# Fitting a nanobody to a DUF669 protein

A lysine stands on a beta strand of our target, a bacterial DUF669 domain-containing protein. Lysine offers a binder two kinds of surface: a hydrocarbon stem and a positively charged tip. The binder here is a nanobody of 115 residues. All the structures and outcomes that follow come from prediction rather than measurement, and real binding may differ.

Target sequence: MNVRAVFPSPWISCDDLGNRKFELVIKAVTVEQVHDRQTNQKVNKMVVSFAEAKKRFIVNKTQAFALAALCGSDETEQWIGKRIALRAGKAHNGKPTIVVEAAAVQAPAVHLDNGESAQ

Starting nanobody: QVQLVESGGGLVQAGGSLRLSCAASGFTIKDAFNAWYRQAPGKEREWVAAIYPEGDKTKYADSVKGRFTISRDNAKNTVYLQMNSLKPEDTAVYYCYVANGRSYWGQGTQVTVSA

Folding the sequences together gives this model.
């Protein structure tokens, strides 16, 4: 029995990514209040939704600035439609983290991406 | 097999209008994220407009707000982009994008706006 199949999370995790890089289109960016167990307070979190995935991505500060750089704007409305990649990696403290990277196929004008989807 | 067929592109004078269509087959657009992208020569592909399955909410890139309208006709399984007040800067190949788990791109339709 797979424990994660019994207790599904709405959030993308490093386990979901495994050893793969997933290229995804940003569908929406929202700010949501979530309970932070470490501080026992409700905190605002940036959440990114993708066209290819039902799970959503809770974005930390490092990831938000990486997204801004990759998308070319600090304004999250300008991130809609941009294609980025996610992979599992390690934070500076050695803990698992999601790494945001450029999509491998940011094609020039004459090259079209084959649409890749998260299954 | 899924096919997305764009149509409605062409040559138009600045200030004019065009309506792009993206007819889908083998895929139901009703519950999908539908979007239009464009790619001008020498530039990266950029997002233009989207229509969401949740309540048919729409969003637009700042460069086209107030001029372009995305819509869809679920009975015809077709997404539209109404482009008004066209500018030479709107010249590009326009691509239809559809995603719900899997994602698909059309082959593109050329829009050319002359001064």

Residues are numbered sequentially along each chain, not by an antibody convention. The lysine is the target's K27, and the site around it includes V25, A28 and G81 in strands, A51, E52 and I80 in loops, and Q78 in a helix.

In the starting model, the nanobody's F33 and Y52 both lie against K27, while its Y97, A99 and S103, all in CDR3, cover the target's V25, A51 and E52 between them. The framework takes part too. The binder's Y37 hydrogen-bonds to the backbone of the target's G81, W47 rests on I80 and G81, and D62 hydrogen-bonds to Q78.

Each trial makes one substitution in the working design, meaning the best design so far, and is judged against it.

## Trial 1: R102V

With R102V, predicted affinity for the target worsens. The binder's R102, in CDR3, has no steady contact with the target, yet with valine there the complex can no longer be placed with confidence.

The contacts do not explain this loss. Trading a long, charged side chain for a short, branched one might alter the loop's shape, but that is conjecture. The starting design remains the working design.

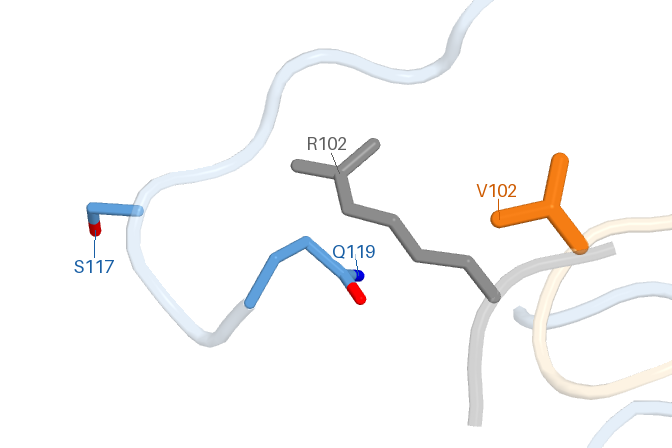
R102V near the target's S117 and Q119, with the old side chain in gray, the new one in orange and target residues in blue. Throughout, dashed lines are the polar contacts of just the one model drawn; the description keeps to bonds found in a majority of the models.

## Trial 2: S103D

The S103D variant is expected to bind less tightly than the working design. The binder's S103, in CDR3, sits against the target's E52, and the aspartate version yields no reliable binding geometry.

Serine is small and neutral, whereas aspartate brings a negative charge to a position beside a glutamate. Repulsion between the two is a reasonable inference. S103 stays.

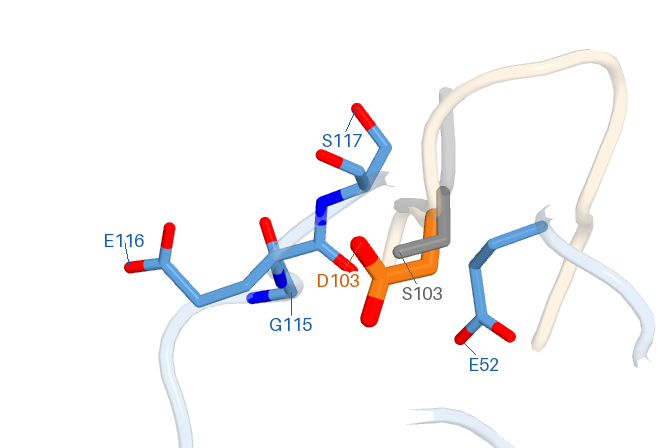
S103D laid onto the earlier design's pose, with the target's E52, G115, E116 and S117.

## Trial 3: K59H

Bearing K59H, the binder is predicted to hold the target less strongly. Its K59, in CDR2, forms a salt bridge with the target's E77. With histidine, the position of the nanobody becomes uncertain.

Histidine is shorter than lysine and mostly uncharged at neutral pH, so it probably makes a poor partner for the glutamate. We keep K59.

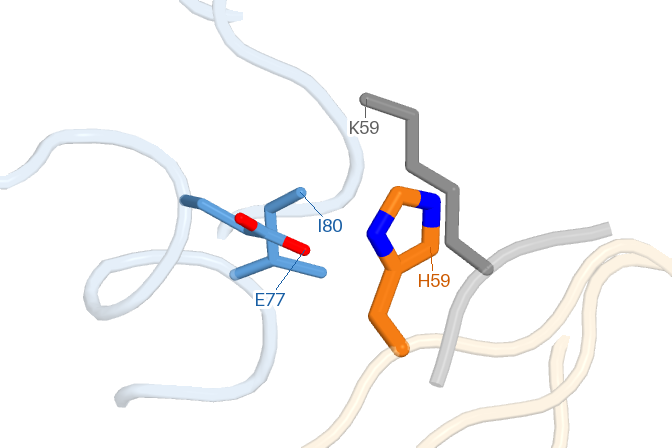
K59H beside the target's E77 and I80.

## Trial 4: F33L

If F33L is made, modelled binding is poorer. The binder's F33, in CDR1, lays its ring against the target's K27 and A51, and the leucine variant has no dependable placement.

Leucine is still hydrophobic, but it is smaller and lacks a flat face. The likely lesson is that spanning a lysine stem and an alanine methyl takes a broad side chain. F33 is retained.

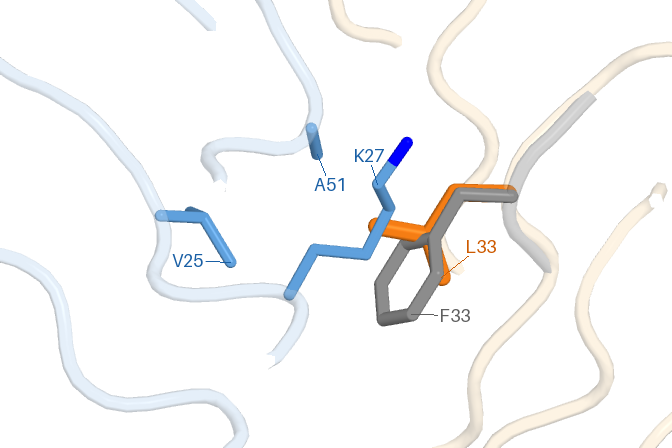
F33L superimposed on the earlier design's pose, with the target's V25, K27 and A51.

## Trial 5: Y52D

The computed outcome for Y52D is a loss. The binder's Y52, in CDR2, does two jobs at the target's K27: it rests against the residue and hydrogen-bonds to its backbone. With aspartate, no trustworthy arrangement emerges.

An acid near a lysine may look attractive, but aspartate has neither the reach nor the surface of tyrosine. Its charge apparently cannot compensate, and Y52 stays.

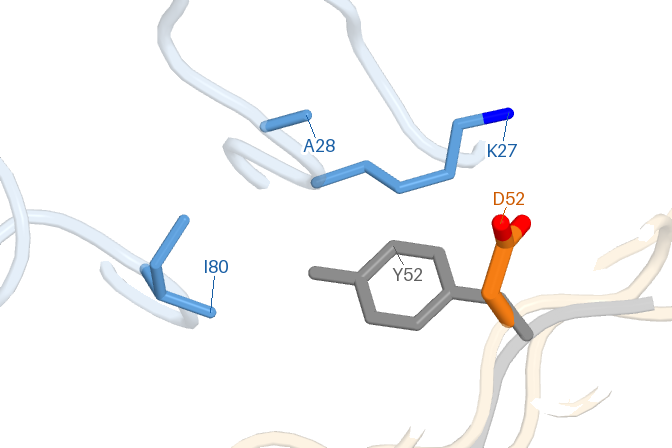
Y52D placed on the earlier design's pose, with the target's K27, A28 and I80.

## Trial 6: K59L

With K59L, predicted affinity worsens. Leucine cannot form the salt bridge that the binder's K59 makes with the target's E77, and the model fails to settle on a pose.

Histidine and leucine differ greatly, but both give up lysine's length and dependable charge. This suggests that the pairing with E77 helps hold the starting design in place. The working design is unchanged.

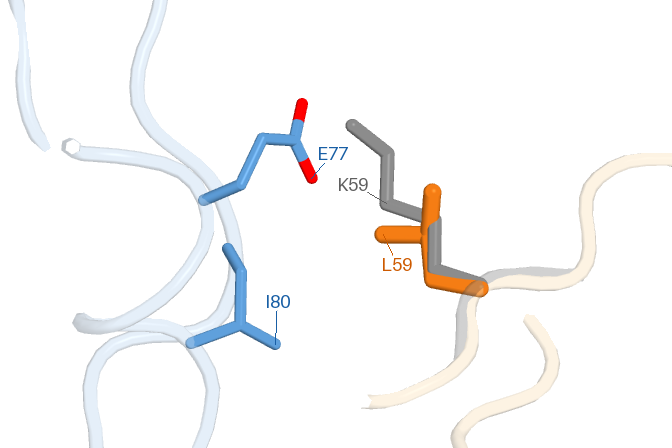
K59L laid onto the earlier design's pose, with the target's E77 and I80.

## Trial 7: P53E

The P53E variant is expected to bind far more tightly than the working design. The binder's P53, in CDR2, makes no steady contact, whereas glutamate there forms a salt bridge with the target's K27. The binder already lies along this lysine, and now it answers the charge as well. That probably drives the gain, though removing proline also frees the loop's backbone.

The pose shifts, and the bridge between the binder's K59 and the target's E77 disappears. A contact that seems to matter in one pose can thus be dispensable in another. P53E is carried forward.

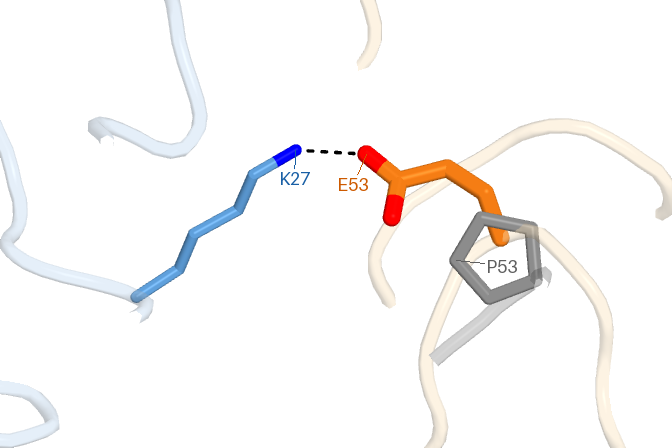
P53E beside the target's K27.

## Trial 8: Y52H

Bearing Y52H, the binder is predicted to bind much less strongly. In the working design its Y52 still lies against the target's K27 and bonds to that residue's backbone. The histidine variant cannot be positioned with any assurance.

Histidine is aromatic and can make hydrogen bonds, but its ring is smaller and its polar atoms sit closer to the main chain. Tyrosine's particular length probably matters. We keep Y52.

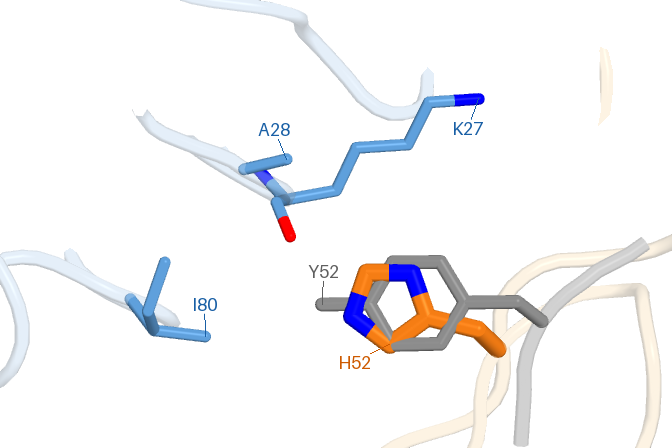
Y52H with the target's K27, A28 and I80.

## Trial 9: E53D

If E53D is made, modelled binding is poorer. Like the glutamate it replaces, the binder's D53 forms a salt bridge with the target's K27, although the pose moves.

Aspartate is one methylene shorter, which may call for that adjustment. Since the bridge survives, the contacts alone do not account for the loss. E53 stays.

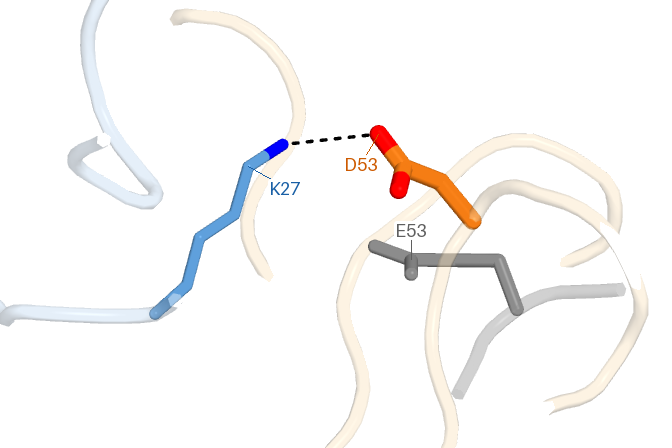
E53D next to the target's K27.

## Trial 10: F33W

The computed outcome for F33W is a gain. The binder's F33 touches the target's K27 and A51, and tryptophan keeps these contacts while extending to V25. Its larger, fused ring plausibly covers more of this nonpolar patch, which fits the loss seen with the smaller leucine.

The pose adjusts at some cost to CDR3: the binder's Y97 leaves the target's A51, and its S103 leaves E52. The balance is still favorable, so the working design becomes F33W+P53E.

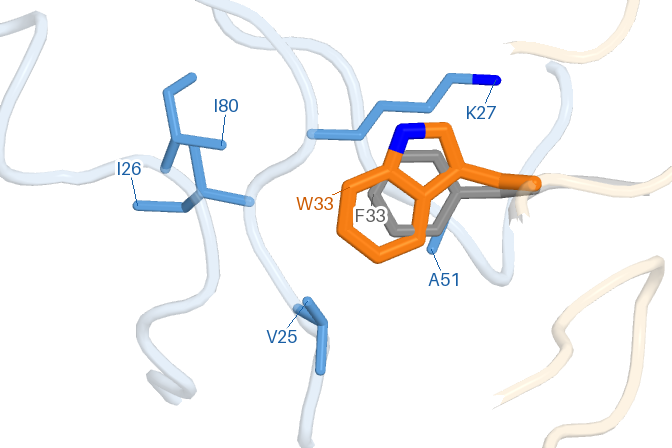
F33W with the old binder laid onto the new pose, showing the target's V25, I26, K27, A51 and I80.

## Trial 11: E53D

With E53D, now made alongside W33, predicted affinity is about maintained. Again the binder's aspartate keeps the salt bridge to the target's K27, and again the pose shifts.

Compare trial 9, where the same substitution is a loss. The broader ring at position 33 may make the acid's length less critical, but the contacts do not show why. With no gain on offer, we keep E53.

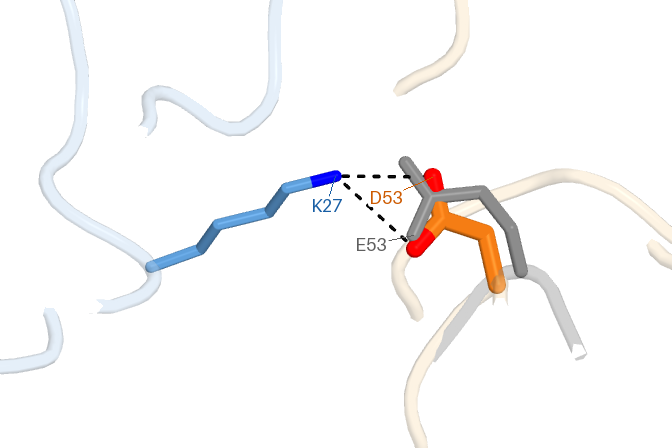
E53D in the design carrying W33, beside the target's K27.

## Trial 12: Y52M

The Y52M variant is expected to bind far less tightly than the working design. The binder's methionine only grazes the target's K27, and tyrosine's hydrogen bond to the backbone is gone. In the shifted pose the binder's E53 gains close contact with K27, but this does not rescue the design.

Aspartate, histidine and methionine have now each fallen short here. What they all lack is a large ring with a hydroxyl at its far end, so that combination is probably what the position needs. Y52 stays.

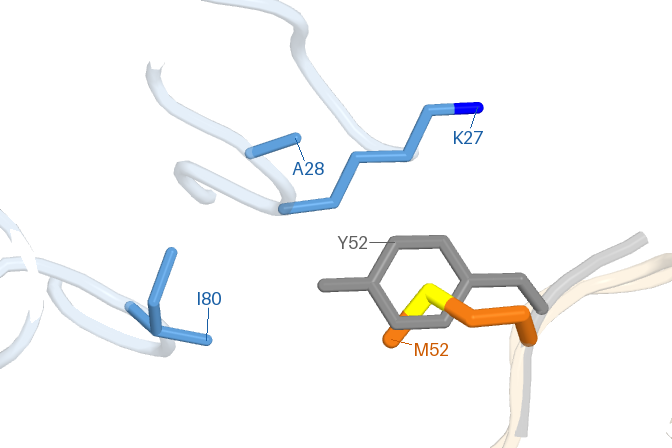
Y52M with the target's K27, A28 and I80.

## Trial 13: W33L

Bearing W33L, the binder is predicted to bind much less strongly. Its W33 spans the target's V25, K27 and A51, and leucine leaves the complex without a credible pose.

The predicted order at this position is tryptophan, then phenylalanine, then leucine. It suggests that broad aromatic surface counts for more than hydrophobicity alone. W33 is retained.

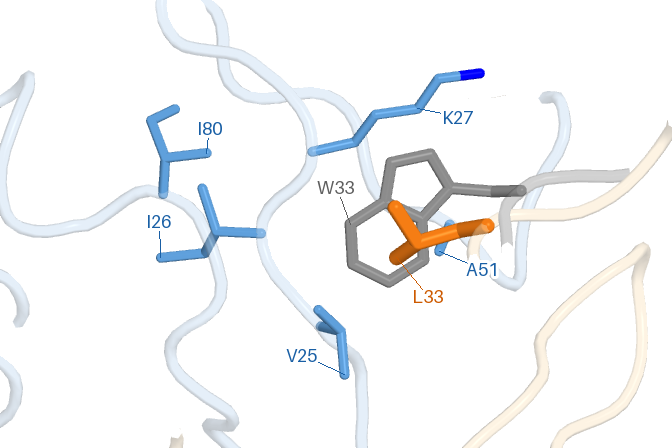
W33L with the target's V25, I26, K27, A51 and I80.

## Trial 14: G101A

If G101A is made, modelled binding is comparable. The binder's G101, in CDR3, just brushes the target's A51 and E52. After a shift in pose, alanine brushes only E52.

This position seems to lie at the rim of the interface, where a methyl group is tolerated but finds little to do. The working design keeps G101.

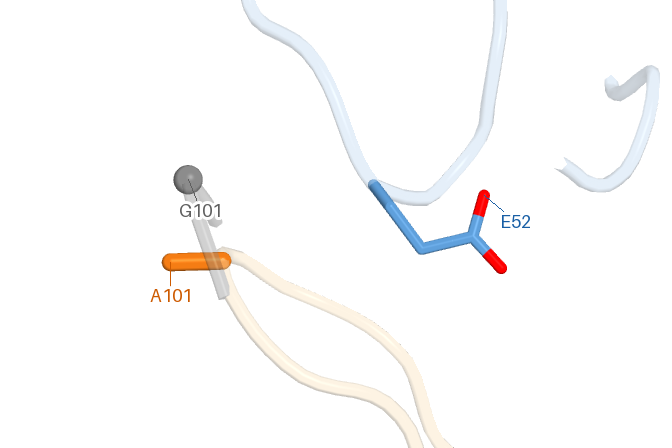
G101A near the target's E52.

## Trial 15: A99T

The computed outcome for A99T is a loss. The binder's A99, in CDR3, sits against the target's A51. Threonine keeps that contact, but the pose moves.

Two alanines can approach very closely. Threonine branches right beside the backbone and adds a hydroxyl, so it may crowd a snug fit without gaining a new partner. A99 stays.

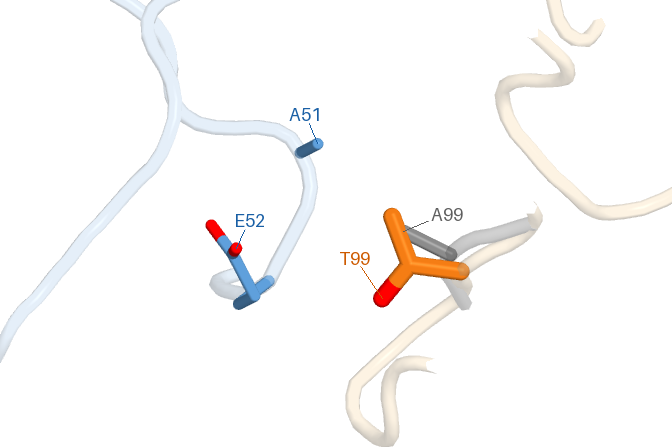
A99T with the old binder laid onto the new pose, showing the target's A51 and E52.

## Trial 16: A99L

With A99L, predicted affinity worsens sharply. In place of the close fit between the binder's A99 and the target's A51, leucine gives no well-defined complex.

Leucine is nonpolar, so threonine's hydroxyl cannot be the whole story at this position. The penalty grows with side-chain size, which points to a shortage of room. We keep A99.

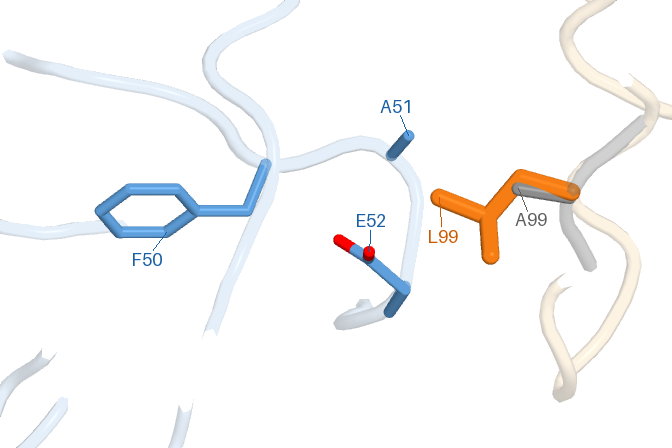
A99L laid onto the earlier design's pose, with the target's F50, A51 and E52.

## What this target wants from a binder

The best design overall is F33W+P53E. It is predicted to bind far better than the starting nanobody, and its modelled interface is moderately confident.

Final nanobody: QVQLVESGGGLVQAGGSLRLSCAASGFTIKDAWNAWYRQAPGKEREWVAAIYEEGDKTKYADSVKGRFTISRDNAKNTVYLQMNSLKPEDTAVYYCYVANGRSYWGQGTQVTVSA

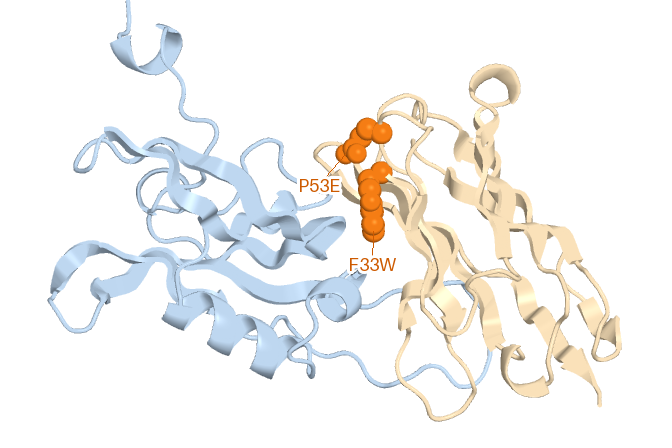
The whole final complex, with the target in pale blue, the binder in pale orange and the side chains that differ from the start as orange spheres.

The predictions favor a binder that engages the target's K27 in several ways at once. Binder position 33 does best with a broad aromatic, tryptophan, reaching across V25, K27 and A51. Position 52 calls for tyrosine, which rests on the lysine and bonds to its backbone. Position 53 wants an acid for the lysine's charge. Glutamate is the safer choice, since aspartate matches it only alongside W33.

Opposite the target's A51, the predictions favor a small residue, alanine, at binder position 99. The binder's Y97 supports the interface at the target's V25 and E52, as do its Y37 and W47 around I80 and G81, and its D62 at Q78. These residues are never varied here, so their best chemistry remains untested.

The predictions argue against leucine at binder position 33, giving up tyrosine at 52, and adding bulk at 99. In the starting design they also disfavor an acid at 103, beside the target's E52, and the replacements tried for the binder's K59 and R102, although none of these positions makes a steady contact in the final model.